# Fitting a nanobody to a zinc-binding dehydrogenase

A surface that mixes nonpolar helical faces with charged side chains poses a double problem: a binder must cover the hydrocarbon while leaving each charge a partner or access to water. Here that surface belongs to a zinc-binding dehydrogenase from Enterobacteriaceae, and the binder is a nanobody. All structures and outcomes below come from computation, not from laboratory measurement.

Target sequence: ECFAIGAHAVRRAEIKAEQNVLVVGAGPIGLATAAIARAKGAHVVVADIDCLRRQHVVDHLAINVFDPTQEGFIAALSEVFGGELACVVLDATGNKASMSHDVNLIRHGGKIVFIGLYIGELVIDDPTFHKKETTLLSS

Starting nanobody: QVQLVESGGGLVRTGGSLRLSCAASGSSLGVGAMKWYRQAPGLQREWIATIDDDGDAYYASSVEGRFTGSRENEETVYLYLNNLEPEDTAVYYCEVFPISSLNPYWGQGTQVTVSS

Computed backbone of the complex, before any changes:
């Protein structure tokens, strides 16, 4: 189930080899998504606020992982991505704050894919959304 | 376990050509994208090409236009090295990173030496 959900999201995003991909959320769906994107040859980074989940990524996957709330996160992300931000953000959190913030993590022309479901309304900074020419997808 | 074998390296003159191959074995599932790196003595390993599951190829700017990657099947890729220069002298490595693996798999490498 988690694998099928992750595979569908990767297909929806049209992830290609060598693209910079950020997966937000290191739960079962997020990890499956990250592993699939990595196997397709993408450059994958994972972000999760939970230190135990981040340690799990360190212990069990060869994927860079960050706390997205830590000062310097965007700079660290850009450094790993060779001076750019994410081509694709795949958000598996279902968290309003995370999902609303994702527009700040993509490069110009980047994509955001919401995998996690949030029951409610999301608010996205419209000037940033337009300036980056963002594509937003559900999965 | 997955095993990778690179082959096809050798000594060639400047302007010459070689075909490298990478063959994966030991996986009952596909190996995913297959990537080529090279490492010259005293330098860091450099990514040079990726051939994905569909056979689409992606290249570093340093080799684009001179090197061509192709995929024969799920387990074998080739890298055609054309118009070789002395700066291309390196050990060439193949890498795969299957979904179920904790770490990537690498081959032993194949030496390419380009003489003037």
């Amino acid at each position: 189930e988690c694998f099928a959900i992750g595979a569908h999201a990767v297909r929806r995003a049209e992830i290609k080899a060598e693209q910079n991909v950020l997966v937000v959320g290191a739960g079962p769906i997020g990890l499956a998504t990250a592993a699939i994107a990595r196997a397709k040859g993408a450059h994958v980074v994972v972000a999760d606020i939970d230190c135990l989940r981040r340690q799990h990524v360190v212990d069990h996957l060869a994927i860079n992982v960050f706390d997205p709330t830590q000062e310097g996160f965007i700079a660290a992300l850009s450094e790993v991505f060779g001076g750019e931000l994410a081509c694709v953000v795949l958000d598996a959190t279902g968290n309003k704050a995370s999902m609303s913030h994702d527009v700040n993590l993509i490069r110009h022309g980047g994509k955001i894919v919401f995998i996690g479901l949030y029951i409610g309304e999301l608010v996205i900074d419209d000037p940033t959304f337009h300036k980056k020419e963002t594509t937003l997808l559900s999965s | 376990q997955v095993q990778l074998v690179e082959s096809g390296g050798g000594l060639v003159r400047t302007g010459g050509s070689l075909r490298l191959s990478c063959a994966a074995s030991g996986s009952s599932l596909g190996v995913g994208a297959m990537k080529w790196y090279r490492q010259a003595p005293g330098l860091q390993r450099e990514w040079i090409a990726t051939i994905d599951d569909d056979g689409d190829a992606y290249y570093a700017s340093s080799v684009e236009g001179r090197f061509t990657g192709s995929r024969e099947n799920e387990e074998t890729v080739y890298l055609y090295l054309n118009n070789l220069e002395p700066e291309d002298t390196a050990v060439y490595y193949c890498e795969v990173f299957p979904i179920s693996s904790l770490n990537p798999y690498w081959g032993q490498g194949t030496q390419v030496t380009v003489s003037s």

Initially, the binder's Lys35, Trp47, Thr50 and Tyr58 surround target Glu18, which lies in a loop. The binder's third recognition loop, CDR3, rests against the target's helices. Each variant is made from, and compared with, the best design so far, called the template.

## D52F/Y58E

In the binder's CDR2, Asp52 grazes target Ala17 and Lys40, while Tyr58 rests on target Ala17 and Glu18. The double mutant is predicted to bind far more weakly and cannot be placed reliably. Glu58 may repel the target's glutamate, or Phe52 may crowd the interface.

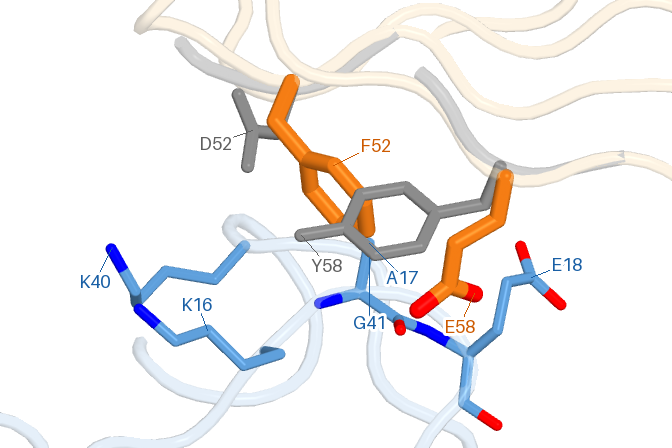
Y58E/D52F overlaid on the template's pose, with old side chains gray, new ones orange and target residues, including Ala17, Glu18 and Lys40, blue. Dashes in these pictures mark polar contacts in a single prediction; the text counts only contacts that most of the models share.

## L102V

Leu102 in CDR3 leans on target His60. Shortening it to valine is expected to enhance affinity, and this variant becomes the template. Valine meets the same histidine, so the contacts do not explain the gain.

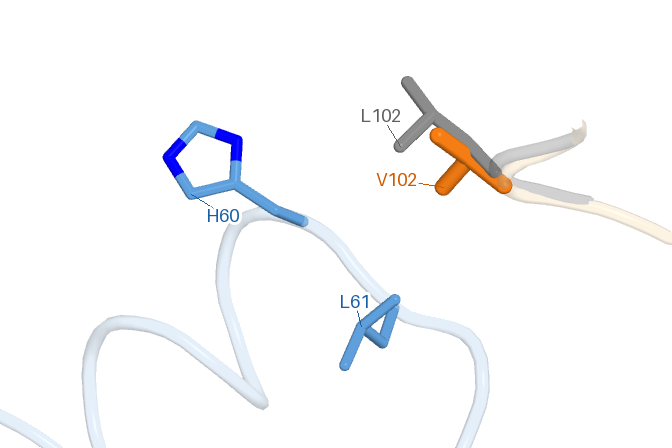
L102V beside target His60 and Leu61.

## I99L

Ile99 in CDR3 covers a nonpolar patch formed by target Phe3, Ala35, Ile36 and Ala39. Its isomer leucine leaves predicted binding about the same and is not adopted. Leucine gives up Ala39 but covers the rest, suggesting that the patch accepts either branching pattern.

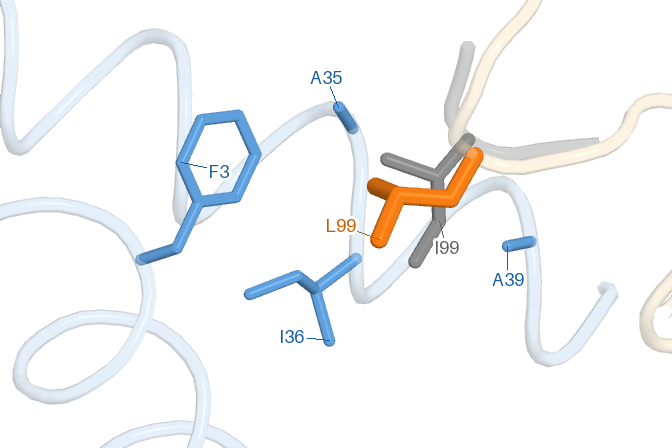
I99L against target Phe3, Ala35, Ile36 and Ala39.

## V31Y/F97Y

Val31 in CDR1 has no consistent partner, whereas Phe97 in CDR3 lies against target Arg38 and Ala62. With tyrosine at both positions, expected affinity is essentially unchanged, and the template stays. Tyr31 also finds no partner. Tyr97 trades the Ala62 contact for hydrogen bonds to target Arg38 and the Leu61 backbone, which may only repay the cost of removing its hydroxyl from water.

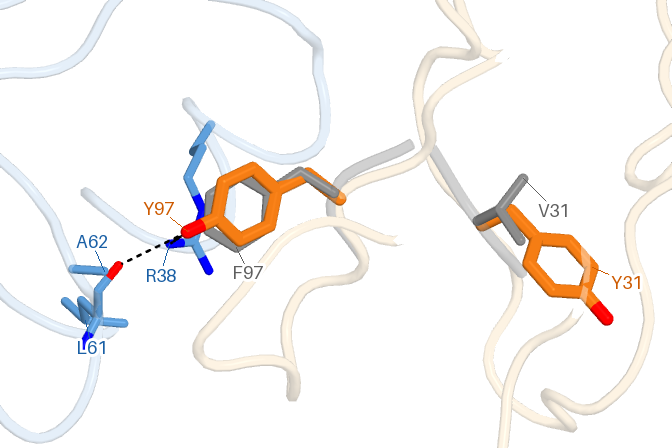
F97Y/V31Y with target Arg38, Leu61 and Ala62.

## Y58F/F97L/I99L/V102L

In the template, Tyr58 touches target Lys16 and Ala17, and Phe97 touches target Arg38 and Ala62. Binder Ile99 covers the nonpolar patch, and Val102 meets target His60. Together, the mutations are predicted to diminish binding sharply.

Phe58 keeps its neighbors, while Leu97 and Leu99 lose target Ala62 and Ala39, respectively. Leu102 adds a backbone hydrogen bond to target Arg38. Since I99L alone is neutral, suspicion falls on the lost hydroxyl at 58, the lost ring at 97 and the reversal of L102V.

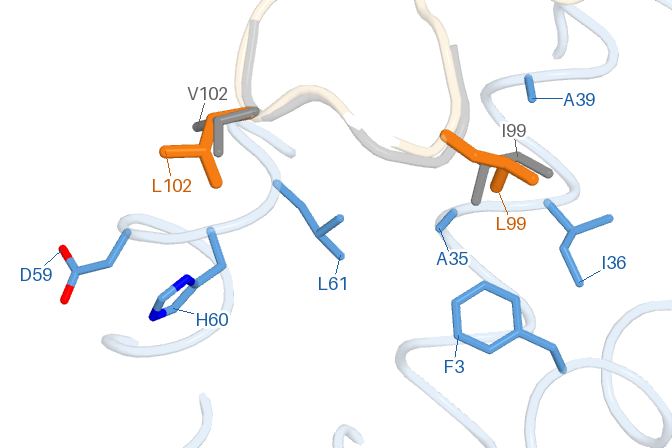
I99L/V102L with target residues including Phe3, Ile36 and His60.

## D52Y

Binder Asp52 only brushes target Lys40. Tyrosine here is expected to reduce affinity severely, and no dependable binding arrangement emerges. Even a light contact can evidently mark a demanding position: a ring may not fit, or the negative charge near the lysine may matter.

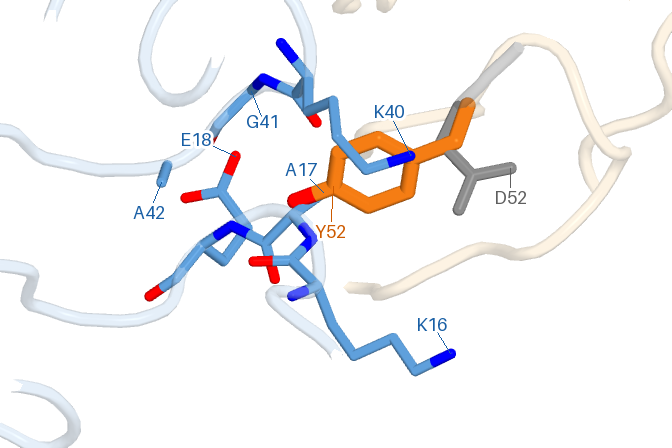
D52Y overlaid on the template's pose, near target Ala17, Glu18 and Lys40.

## Y58L/P98Y

Binder Tyr58 sits against target Lys16 and Ala17, and Pro98 in CDR3 skims target Ala39. This variant is predicted to bind much more weakly. Leu58 shifts to target Glu18, Tyr98 has no lasting contact, and binder Ile99 loses target Ile36. Removing proline's constraint may reshape CDR3, although losing the ring at 58 could also contribute.

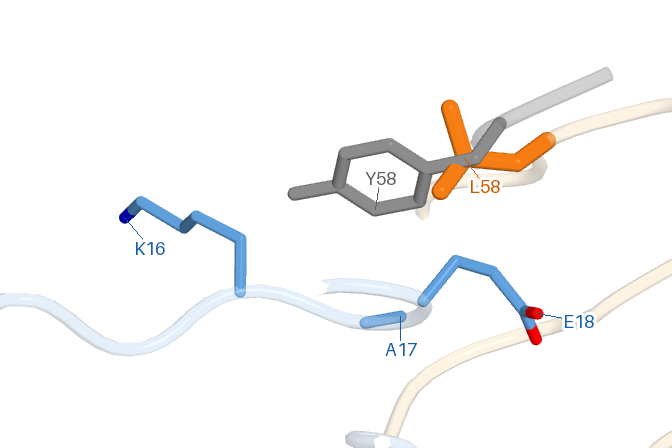
Y58L beside target Lys16, Ala17 and Glu18.

## G32I/T50R/D53T/D54T

Thr50 in CDR2 touches target Ala17 and hydrogen-bonds to Glu18. Binder Gly32 and Asp53 graze target Ala39 and Lys40, respectively, while Asp54 has no regular partner. The combination is predicted to diminish binding greatly, leaving the nanobody's placement uncertain. Arginine complements glutamate in charge but may be too long for threonine's space. The other mutations could share the blame.

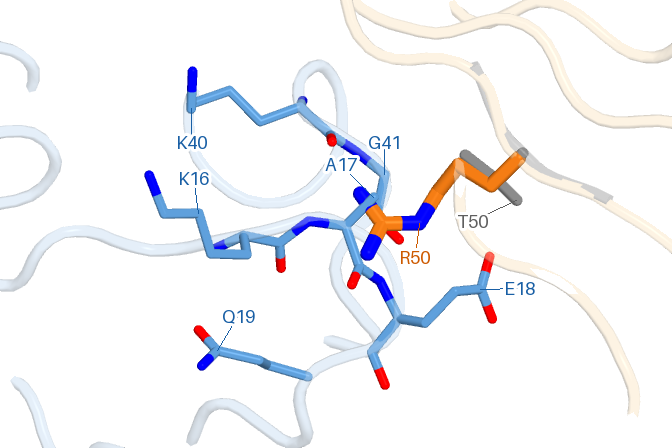
T50R overlaid on the template's pose, near target Ala17, Glu18 and Gly41.

## M34F/F97Y/I99L/S101L

Neither Met34 in CDR1 nor Ser101 in CDR3 consistently touches the target in this template. Binder Phe97 contacts target Arg38 and Ala62, and Ile99 covers the nonpolar patch. The variant is predicted to bind more tightly, and all its mutations enter the template.

Leu101 reaches target Ala34, Ala35, Arg38, Leu61 and Ile63, and its backbone hydrogen-bonds to that of Ala62. Phe34 makes no steady contact, Tyr97 rests on target Arg38, and Leu99 touches the patch only lightly. Binder Asp54 gains a salt bridge to target Lys40, and the backbones of binder Ser100 and Val102 bond to target Arg38. Meanwhile, binder Ala33 and Val102 lose their packing against target Lys40 and His60, respectively. Burial of Leu101 is a plausible source of the gain, but no variant isolates it.

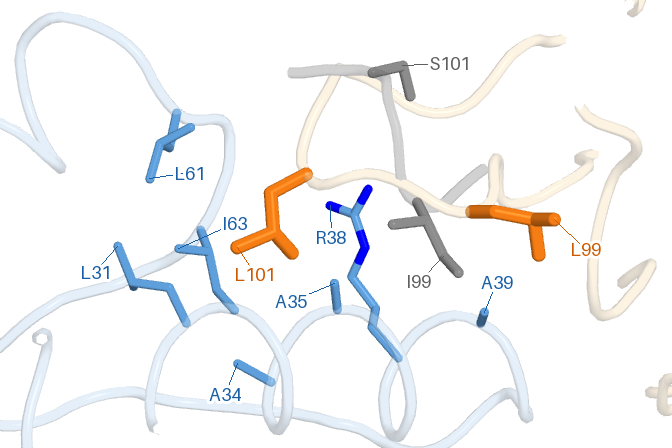
S101L/I99L, with the earlier binder overlaid on the new pose, near target Ala35, Arg38, Leu61 and Ile63.

## V102L/N103R

In CDR3, the Val102 backbone bonds to target Arg38, and Asn103 touches target Ala62. This pair is predicted to boost binding and is carried forward.

Leu102 only skims target Ala35, His60, Leu61 and Ala62, and Arg103 has no stable partner. Elsewhere, binder Glu95 forms a salt bridge with target Arg38, which also comes near the like-charged binder Lys35, and Tyr97 gains target Ala39. Binder Asp53 and Asp54 lose their bridges to target Lys40, and Tyr58 loses target Lys16. The benefit may therefore be indirect, arising as the interface resettles.

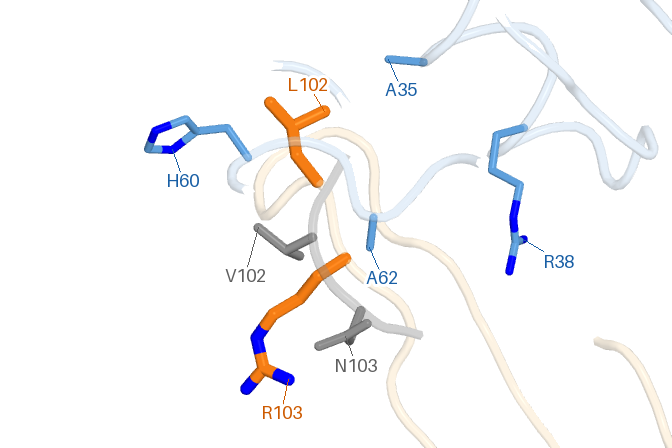
V102L/N103R with target Ala35, Arg38, His60 and Ala62.

## L102I

Binder Leu102 makes glancing contacts with target Ala35 and the stretch from His60 to Ala62. Isoleucine is expected to reduce affinity. Its backbone bonds to target Arg38, and that arginine is no longer close to binder Lys35. Both changes look favorable, so the contacts do not account for the loss.

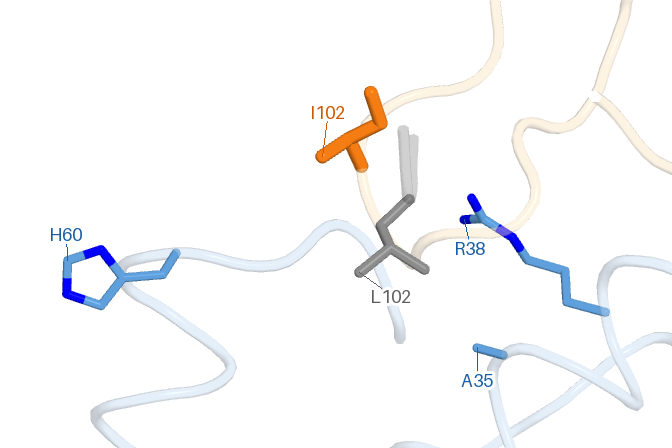
L102I near target Ala35, Arg38 and His60.

## Y97A/L99E

Binder Tyr97 lies against target Arg38, Ala39 and Leu61 and bonds to the Leu61 backbone, while Leu99 covers the nonpolar patch. With both replaced, the nanobody is predicted to bind more weakly. Ala97 retains only target Arg38, and Glu99 only target Ile36. The binder's Glu95 salt bridge disappears, although Leu101 gains target Phe3, Leu31 and Leu61. Removing a ring and placing a charge against hydrocarbon are both likely costs.

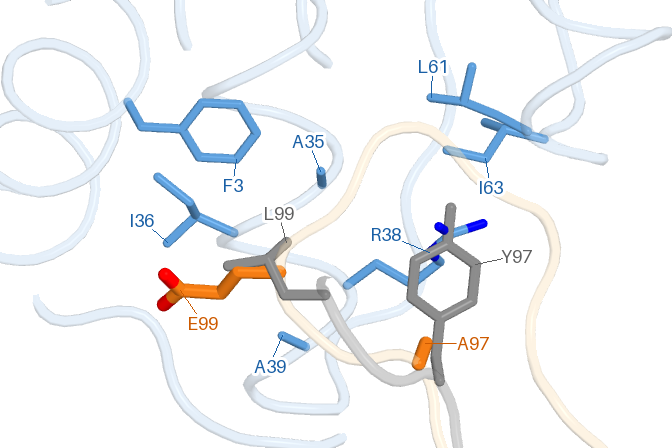
L99E/Y97A with target residues including Phe3, Ile36, Arg38 and Leu61.

## D52L/Y58L/L102Y/P104S

Binder Asp52 brushes target Ala17 and Lys40, and Tyr58 rests on that alanine. In CDR3, Leu102 skims the surface around target His60, and Pro104 grazes target Arg38 and Ala62. These mutations are expected to reduce affinity drastically, and no trustworthy complex results. The cause cannot be assigned, though the result echoes earlier losses involving binder positions 52 and 58.

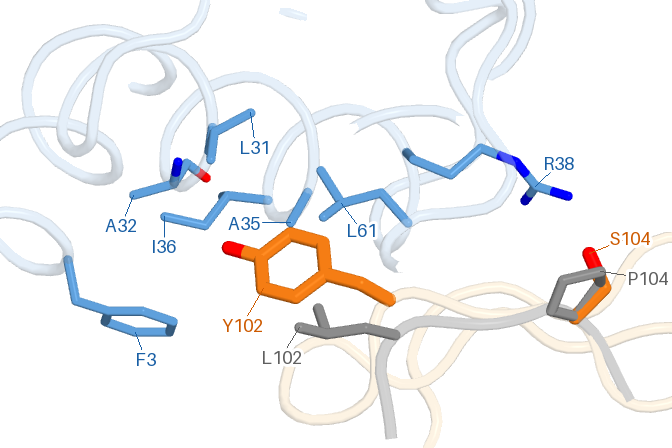
L102Y/P104S overlaid on the template's pose, near target Ala35, Arg38 and Leu61.

## G32R/Y58W/Y97H/L102F

Binder Gly32 grazes target Ala39, and Tyr58 touches target Ala17. Tyr97 spans target Arg38, Ala39 and Leu61, with binder Leu102 loosely alongside. The set is predicted to diminish binding.

Arg32 remains peripheral, Trp58 adds target Glu18, and Phe102 rests on target Leu61. His97 and the Phe102 backbone bond to target Arg38, but His97 lacks tyrosine's other contacts. Binder Glu95 loses its salt bridge, and Leu99 loses target Ala35. These losses may outweigh the additions, which include new contacts by binder Asp53 and Leu101.

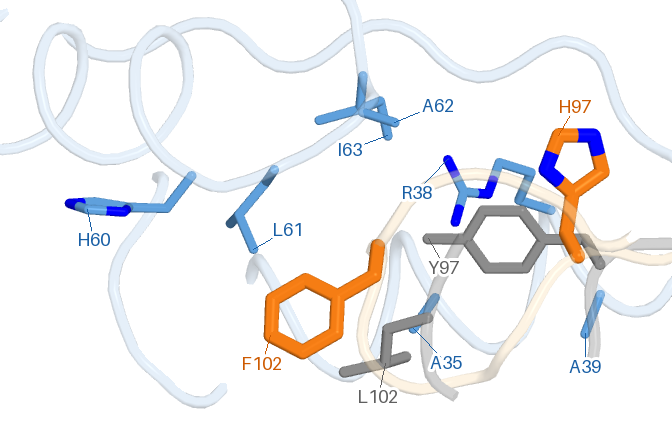
Y97H/L102F with target residues including Arg38, Ala39 and Leu61.

## G32N

Gly32 in CDR1 lightly touches target Ala39. Asparagine makes no appreciable difference to predicted binding, so the template stands. The contact stays marginal, suggesting room for a modest side chain, and binder Asp53 regains its salt bridge to target Lys40 without evident benefit.

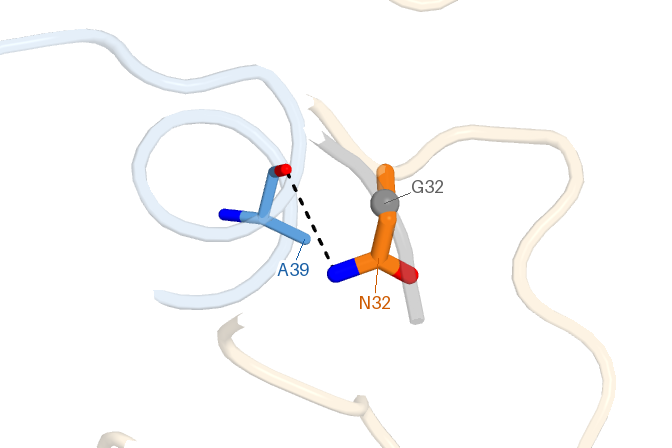
G32N beside target Ala39.

## What the target asks of a binder

The best design carries M34F/F97Y/I99L/S101L/N103R, with position 102 restored to leucine. It is predicted to bind far more tightly than the starting nanobody, through a confidently modelled interface.

Final nanobody: QVQLVESGGGLVRTGGSLRLSCAASGSSLGVGAFKWYRQAPGLQREWIATIDDDGDAYYASSVEGRFTGSRENEETVYLYLNNLEPEDTAVYYCEVYPLSLLRPYWGQGTQVTVSS

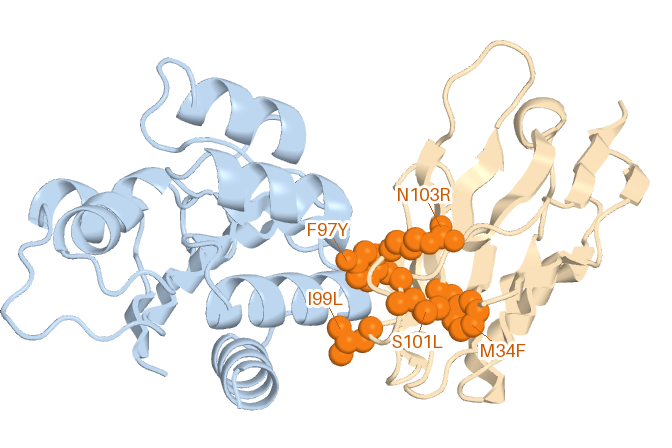
The final complex, with the target pale blue, the binder pale orange and side chains that differ from the start as orange spheres.

The predictions favor polar partners around target Glu18: a salt bridge from binder Lys35 and hydrogen bonds from Trp47 and Thr50. Binder Tyr58 covers target Ala17, and binder Ala33 pairs backbones with target Ala39. Against the helices, they favor a branched nonpolar side chain at binder position 99, phenylalanine or tyrosine at 97, and Glu95 opposite target Arg38.

Binder Phe34, Leu101 and Arg103 accompany predicted gains, but their separate contributions are unknown, and Leu101's broad packing is not a steady feature of the final interface. Position 102 depends on context: valine outperforms leucine initially, while leucine outperforms isoleucine in the final loop.

The predictions argue most directly against tyrosine in place of binder Asp52. Combined mutations also caution against other large nonpolar residues there, replacing Tyr58 or the CDR3 prolines, arginine at 50, a smaller residue at 97 and a negative charge at 99.